Minibinder design against an S1 motif domain-containing protein

Target, an S1 motif domain-containing protein: MMHPDEVNKRFPRGKKVCGIVCQHRHFGLFVEIPGTDILGLVDTTGYKSTDSYPEIGSEIEVTILQFRDSENPLKRHFRLGVNSAIFSTDI

Starting binder: NFEGEEITEEDERNIEEFVRILANMPEDDRRLILREAADYLEAHRRGEGELAKRSLIILADYLGESRLADIAAKLADRPAALLRAYRRVKASQ

The predicted pose of the binder on its target:
């Protein structure tokens, strides 16, 4: 488990990194952050379905909004921002 | 089918806490947690529960329910207990 001082040094608020989409949930897009065991969450509650989400396995650019730390590694995650252009639009 | 697993005293305490927390949260939030719990139990039956486990726990934290996130983490390791908690909440709706 990466030390929080190292996390904050490598992933400060506002930094843009590449992530790998790993899970589609109706409330969020889950993203793996390479080089870490920490998942990222993109809030997608503004979307009606997961049909517009980038495909699982795809690489997307994300912005670190917040690191949610915990002694329990299963609770550790980043809150991430993305450009809405990563979501497909249905006409 | 994990319904035959022995429910311990600790399991029962965690079930009661899960039920209590969900009973006091907004209906929309409760529905999200219940959906994630059901999805996890289904995925666990297929041997594919690791990401769904993380999703349930992180959702609870996202909704501002840090205690629920702790309880969900414990109950996810005890799927028979999680199923009982789920059913108890559903029965009270």
């Amino acid at each position: 488990m990466m030390h929080p001082d190292e996390v904050n040094k490598r992933f400060p608020r506002g930094k843009k990194v590449c992530g790998i989409v790993c899970q589609h949930r109706h409330f969020g897009l889950f993203v793996e952050i390479p080089g870490t065991d920490i998942l990222g969450l993109v809030d997608t509650t503004g979307y009606k379905s997961t049909d517009s989400y980038p495909e699982i396995g795809s690489e997307i650019e994300v912005t670190i909004l917040q690191f949610r730390d915990s002694e329990n590694p299963l609770k550790r995650h980043f809150r991430l921002g993305v450009n809405s252009a990563i979501f497909s639009t249905d006409i | 089918n994990f319904e035959g697993e022995e429910i311990t005293e600790e399991d029962e305490r965690n079930i009661e806490e899960f039920v209590r927390i969900l009973a006091n949260m907004p209906e929309d939030d409760r529905r999200l947690i219940l959906r994630e719990a059901a999805d996890y139990l289904e995925a666990h039956r297929r041997g594919e529960g690791e990401l769904a486990k993380r999703s349930l726990i992180i959702l609870a934290d996202y909704l501002g329910e840090s205690r629920l996130a702790d309880i969900a983490a414990k109950l996810a390791d005890r799927p028979a207990a999680l199923l009982r908690a789920y059913r108890r909440v559903k029965a009270s709706q």

Every structure and binding outcome here comes from computational prediction, not from measurement.

Problem: Consider I58N in the binder. Is it predicted to raise, lower, or preserve binding to the target?

Solution: It lowers predicted binding sharply. Binder I58, on helix 3, rests against target F30, L39 and H77, whereas the asparagine candidate has no reliable bound arrangement. This largely nonpolar patch probably needs a hydrophobic partner. The starting binder remains the parent sequence, the best design so far.

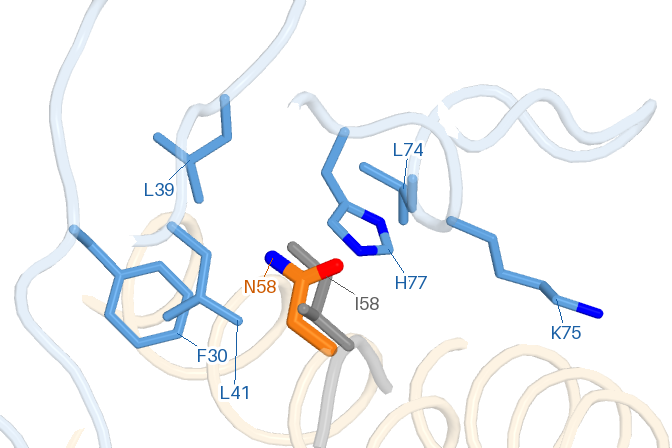
I58N near target F30, L39 and H77, with the old side chain gray, the new one orange and target residues blue. Each close-up shows one of several predicted models, with close polar atoms joined by dashes; the text counts only contacts that most of the models share.

Problem: Does E36N+A37G cost us anything in predicted binding?

Solution: Yes, binding is predicted to fall. On binder helix 2, N36 still touches target F27 but lacks the salt bridge from E36 to target R25. Position 37 makes no steady contact either way, though glycine may loosen the helix.

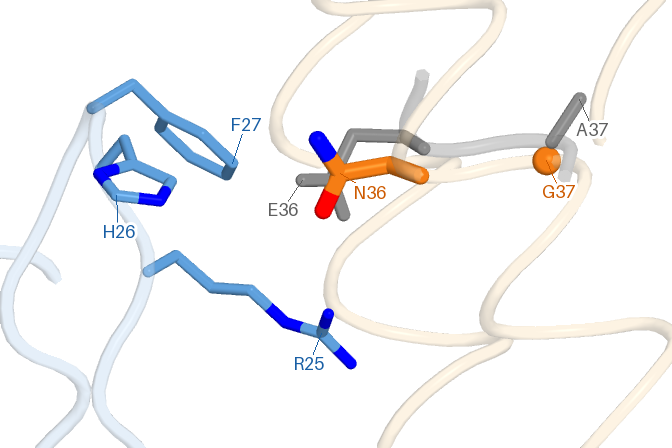
E36N+A37G beside target R25, H26 and F27.

Problem: Can you tell whether L51Y+I58S improves or worsens modelled binding?

Solution: It worsens it greatly. In the parent sequence, L51 on helix 3 makes a backbone hydrogen bond with target Q23, but this candidate cannot be placed with confidence. A polar residue at 58 is again a plausible cause, although the tyrosine may contribute.

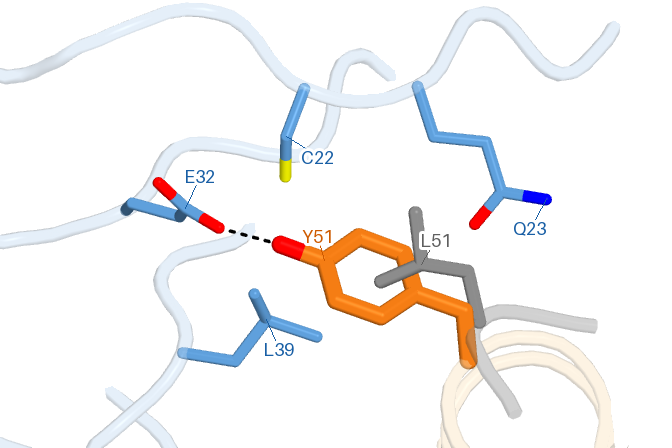
L51Y near target C22, Q23, E32 and L39.

Problem: True or false: relative to the parent sequence, L51I+R54K is expected to favor binding.

Solution: False; it is expected to disfavor binding strongly. Binder R54 lies against target L39 and L74 and hydrogen bonds to the target backbone at L74 and R76. The candidate yields no trustworthy complex. Lysine keeps the charge, so arginine's broad, flat end may matter, as may branching at 51.

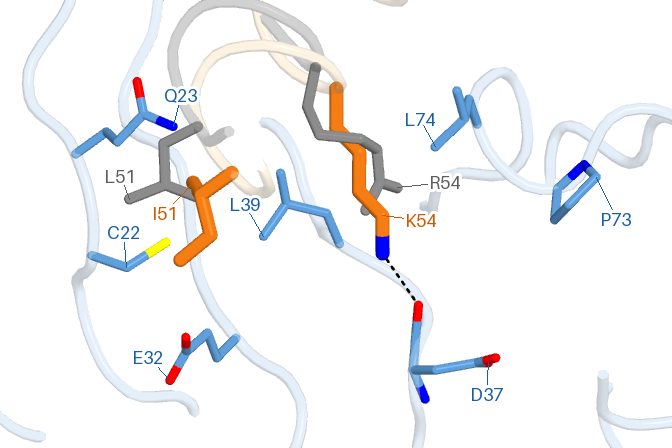
L51I+R54K among target Q23, D37, L39 and L74.

Problem: Is the L51E candidate predicted to bind more tightly than the parent sequence?

Solution: Yes, more tightly. Where leucine offers only a backbone hydrogen bond, glutamate both hydrogen bonds to target Q23 and lies against it. A long polar side chain seems to suit this amide neighbor. L51E joins the parent sequence.

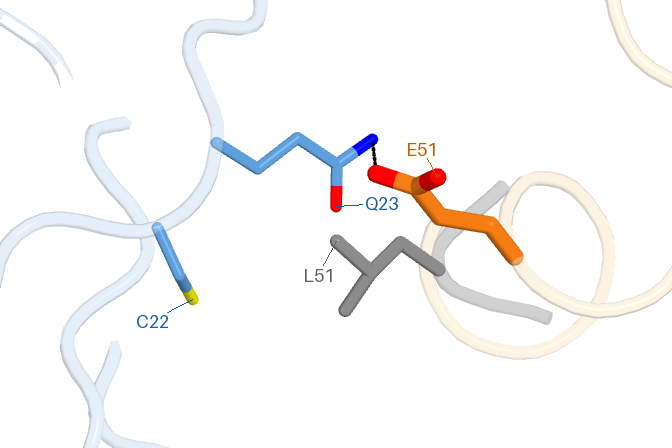
L51E beside target C22 and Q23.

Problem: Consider L32V+L59Y. Does it raise, lower, or preserve computed binding?

Solution: It lowers it greatly. On binder helix 2, L32 only grazes target F27 and T45, while V32 meets target H26 and F27. On helix 3, position 59 touches F27 before and after. These contacts do not explain the drop.

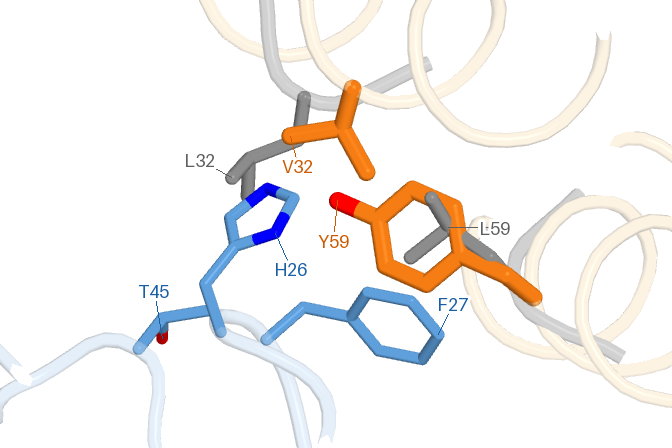
L32V+L59Y near target H26, F27 and T45.

Problem: Does R35L+K53H carry a predicted cost in binding?

Solution: Yes, a large one. Binder R35 leans on target H26, which the shorter leucine scarcely reaches, while position 53 stays against target L74. Binder S66 loses its hydrogen bond to target K75, though binder R54 gains one to the target backbone. Either replacement could be responsible.

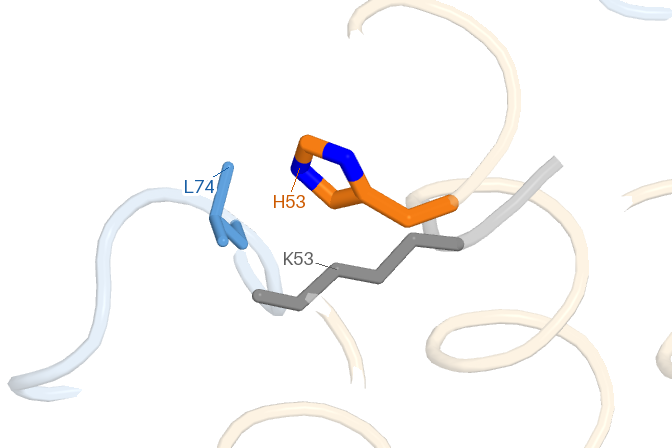
K53H beside target L74.

Problem: Does L59F+E65R improve or worsen predicted binding?

Solution: It worsens it considerably. Binder F59 adds target H26 to its contact with F27, but E65, in a binder loop, gives up its salt bridge with target R68. The new arginine makes no steady contact and may be repelled. Binder D61 and Y62 also lose some packing.

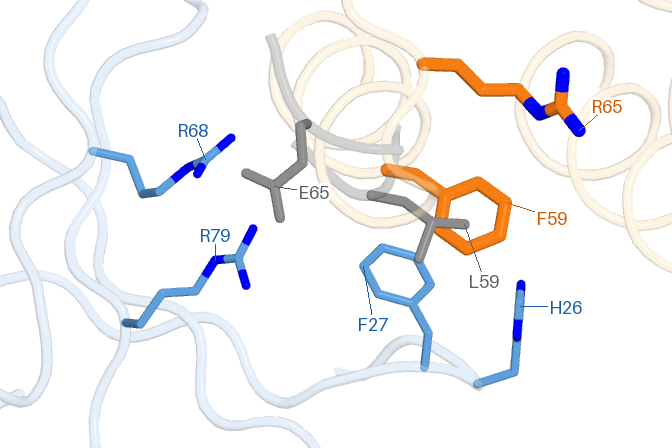
L59F+E65R with target H26, F27, R68 and R79.

Problem: True or false: E51Q+Y62M would favor modelled binding.

Solution: False; it would disfavor it. Binder Q51 only brushes target C22 and Q23, losing the hydrogen bond. On helix 3, Y62 contacts target L41, D43 and R79 and hydrogen bonds to D43, whereas methionine meets just F27 and L41. Both lost polar contacts may count.

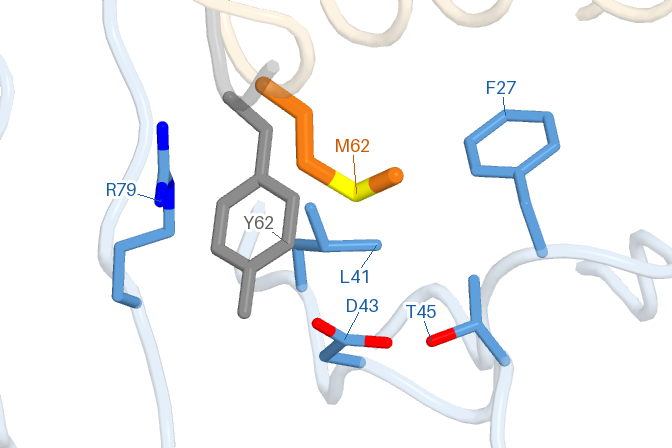
Y62M among target F27, L41, D43 and R79.

Problem: Is A52Y+Y62K expected to bind more tightly than the parent sequence?

Solution: Yes, more tightly. Binder A52 has no steady contact, but tyrosine reaches target R25, and aromatic rings pair well with arginine. Binder K62 trades tyrosine's hydrogen bond and broader packing for a salt bridge with target D43. Either could supply the gain, and both are carried forward.

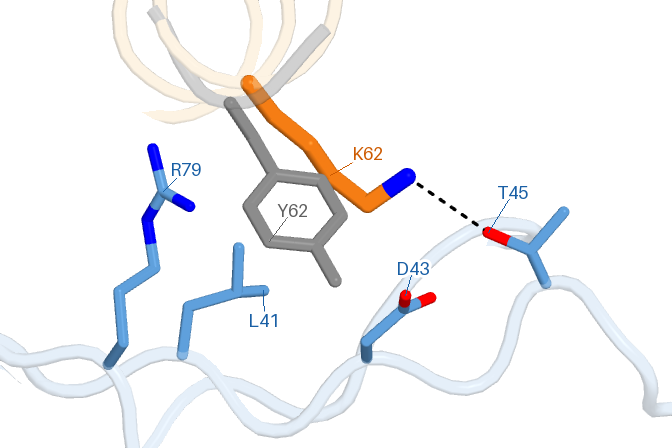
Y62K among target L41, D43, T45 and R79.

Problem: Consider D61S. Does predicted binding rise, fall, or hold?

Solution: It falls steeply. Binder D61, on helix 3, forms salt bridges with target R68 and R79 and touches H77. Serine instead hydrogen bonds to target Q23, suggesting that the binder shifts once this charged anchor is gone.

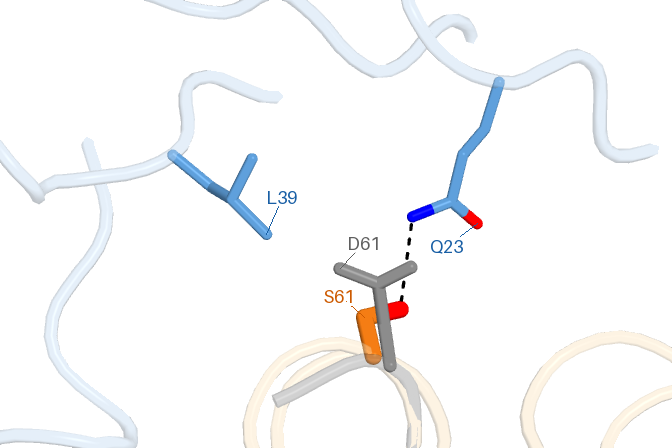
D61S near target Q23 and L39, with the old binder laid onto the new pose.

Problem: Does I57Y cost us anything in computed binding?

Solution: Yes, a great deal. Both side chains reach from helix 3 to target L74 and K75, but the hydrogen bond from binder S66 to K75 disappears. The bulkier ring may disturb how that lysine sits.

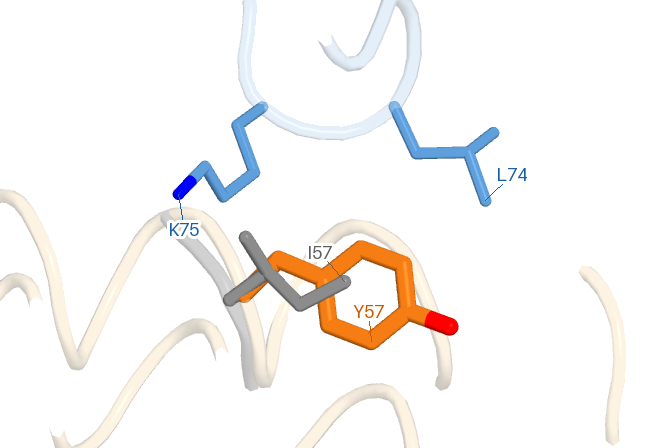
I57Y beside target L74 and K75.

Problem: Can you tell whether L32M+I33F improves or worsens predicted binding?

Solution: It improves it. Binder L32 rests on target H26, while methionine only skims H26, F27 and T45, and binder position 33 has no steady contact either way. The contacts do not explain the gain, which might arise within the binder. Both replacements enter the parent sequence.

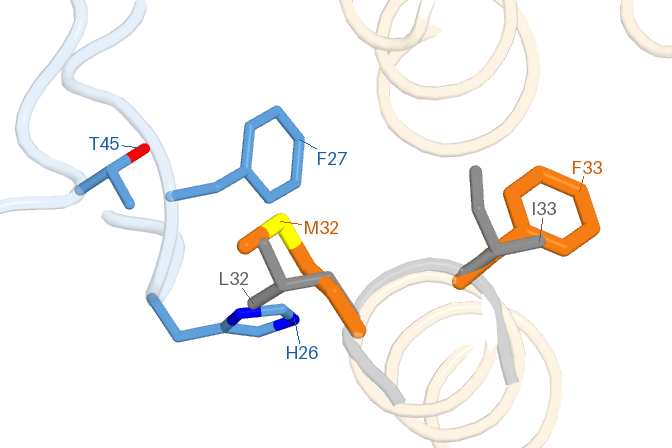
L32M+I33F near target H26, F27 and T45.

Problem: True or false: relative to the parent sequence, E51N+L59M is predicted to favor binding.

Solution: False; it is predicted to disfavor binding. Binder N51 exchanges packing against target Q23 for a backbone hydrogen bond, and binder M59 keeps leucine's contact with target F27. Reduced reach or charge at 51, or extra flexibility at 59, may be the cause.

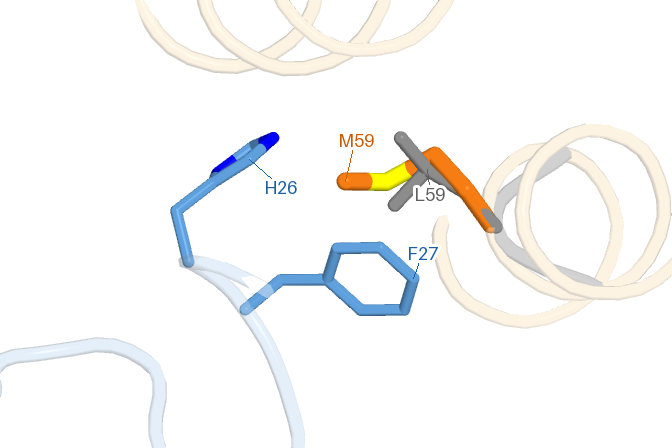
L59M beside target H26 and F27.

Problem: Does L59F+K62R bind more tightly than the parent sequence in the prediction?

Solution: No, less tightly. Binder R62 keeps the salt bridge to target D43 and the hydrogen bond to T45, and binder F59 adds target H26. Binder S55 loses its packing against target R25, perhaps because the larger side chains nudge helix 3, but the contacts give no clear reason.

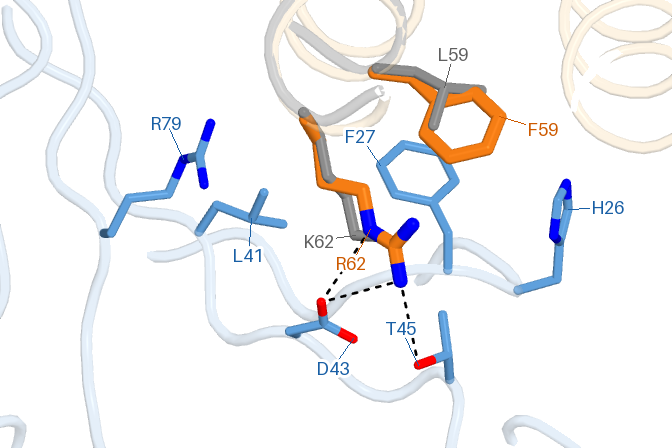
L59F+K62R with target H26, F27, D43 and T45.

Problem: Consider E36I+E51D. Does it raise, lower, or preserve modelled binding?

Solution: It lowers it. Binder I36 retains target F27 but loses the salt bridge to R25 and the hydrogen bond to H26. Binder D39 loses its bridge to R25 too. Binder D51 swaps packing for backbone hydrogen bonds to target Q23 and R25, which apparently do not compensate.

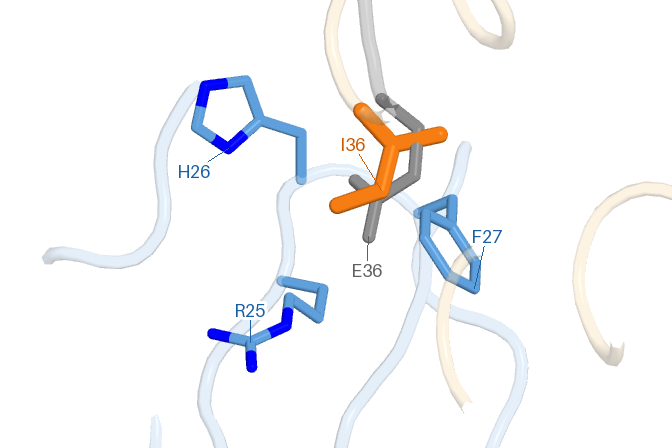
E36I beside target R25, H26 and F27.

Problem: Is A69E expected to cost any binding?

Solution: Yes, binding is expected to weaken. Binder A69, on helix 4, sits against target K75, whereas glutamate hardly touches it and forms no salt bridge. A close fit seems to matter more here than an opposite charge.

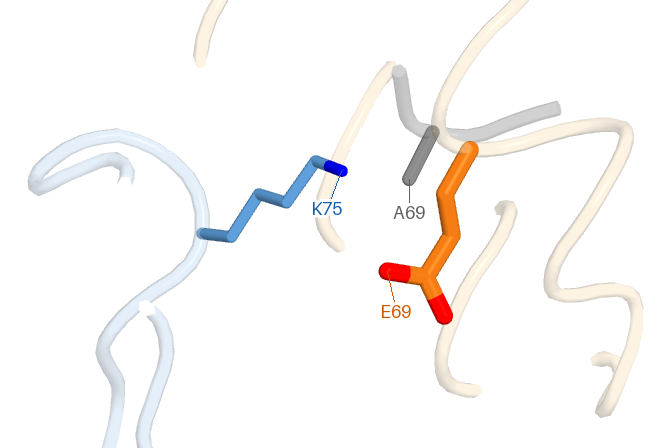
A69E beside target K75.

Problem: Would K53M+I58M improve or worsen computed binding?

Solution: It worsens it greatly. Binder M53 still meets target L74, and binder M58 keeps target F30 and H77 while adding L39. The contacts leave this unexplained, though lysine's charge or isoleucine's branched shape may matter.

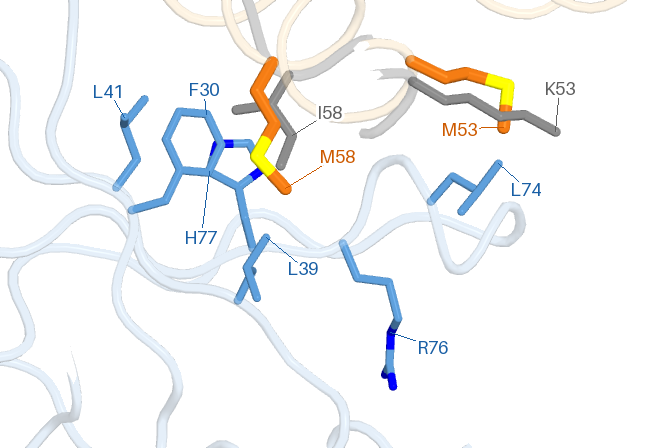
K53M+I58M among target F30, L39, L74 and H77.

Problem: True or false: R54E+I57M would favor predicted binding.

Solution: False; it would strongly disfavor it. In the parent sequence, R54 and I57 together cover target L39, L74 and K75, but the candidate finds no dependable placement. Losing arginine at 54 is again a suspect, although its effect is not isolated.

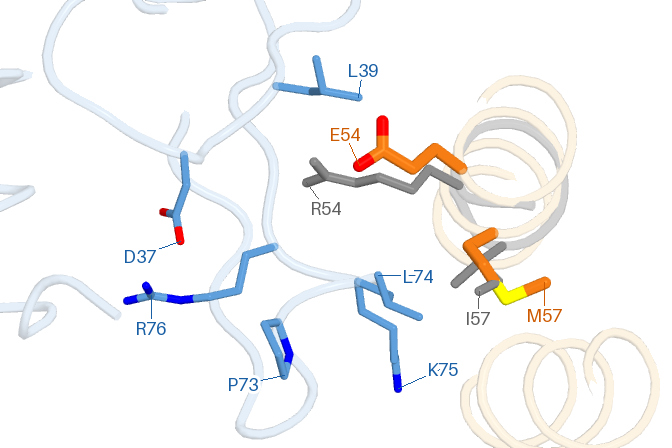
R54E+I57M near target D37, L39, L74 and K75, with the candidate laid onto the earlier design's pose.

The best design carries L32M+I33F+L51E+A52Y+Y62K. It has a confidently modelled interface and is predicted to bind far better than the starting binder.

Final sequence: NFEGEEITEEDERNIEEFVRILANMPEDDRRMFLREAADYLEAHRRGEGEEYKRSLIILADKLGESRLADIAAKLADRPAALLRAYRRVKASQ

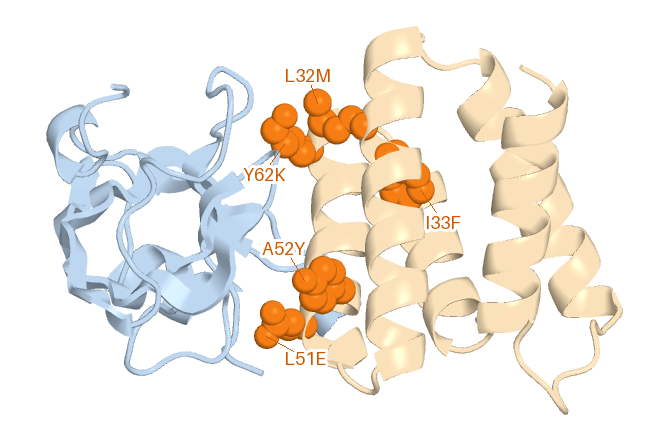
The final complex, with the target pale blue, the binder pale orange and side chains that differ from the start as orange spheres.

The predictions favor a binder whose helix 3 presents compact hydrophobic side chains: I58 against target F30 and H77, I57 against target L74 and K75, and L59 against target F27. Binder R54 adds its long side chain beside target L39 and L74.

Around this center, they favor matched charges. Binder D61 pairs with target R68 and R79, binder E36 and D39 with target R25, and binder K62 with target D43. Binder S66, a small A69 and D70 surround target K75. Glutamate at binder position 51 helps on its own, while Y52 with K62, and M32 with F33, are supported only as pairs.

The predictions argue most directly against asparagine at binder position 58, a bulky ring at 57, loss of the acid at 61 and glutamate at 69. With less certainty, because those replacements come in pairs, they also argue against aromatic rings at 59 and against giving up binder E36, R54 or E65.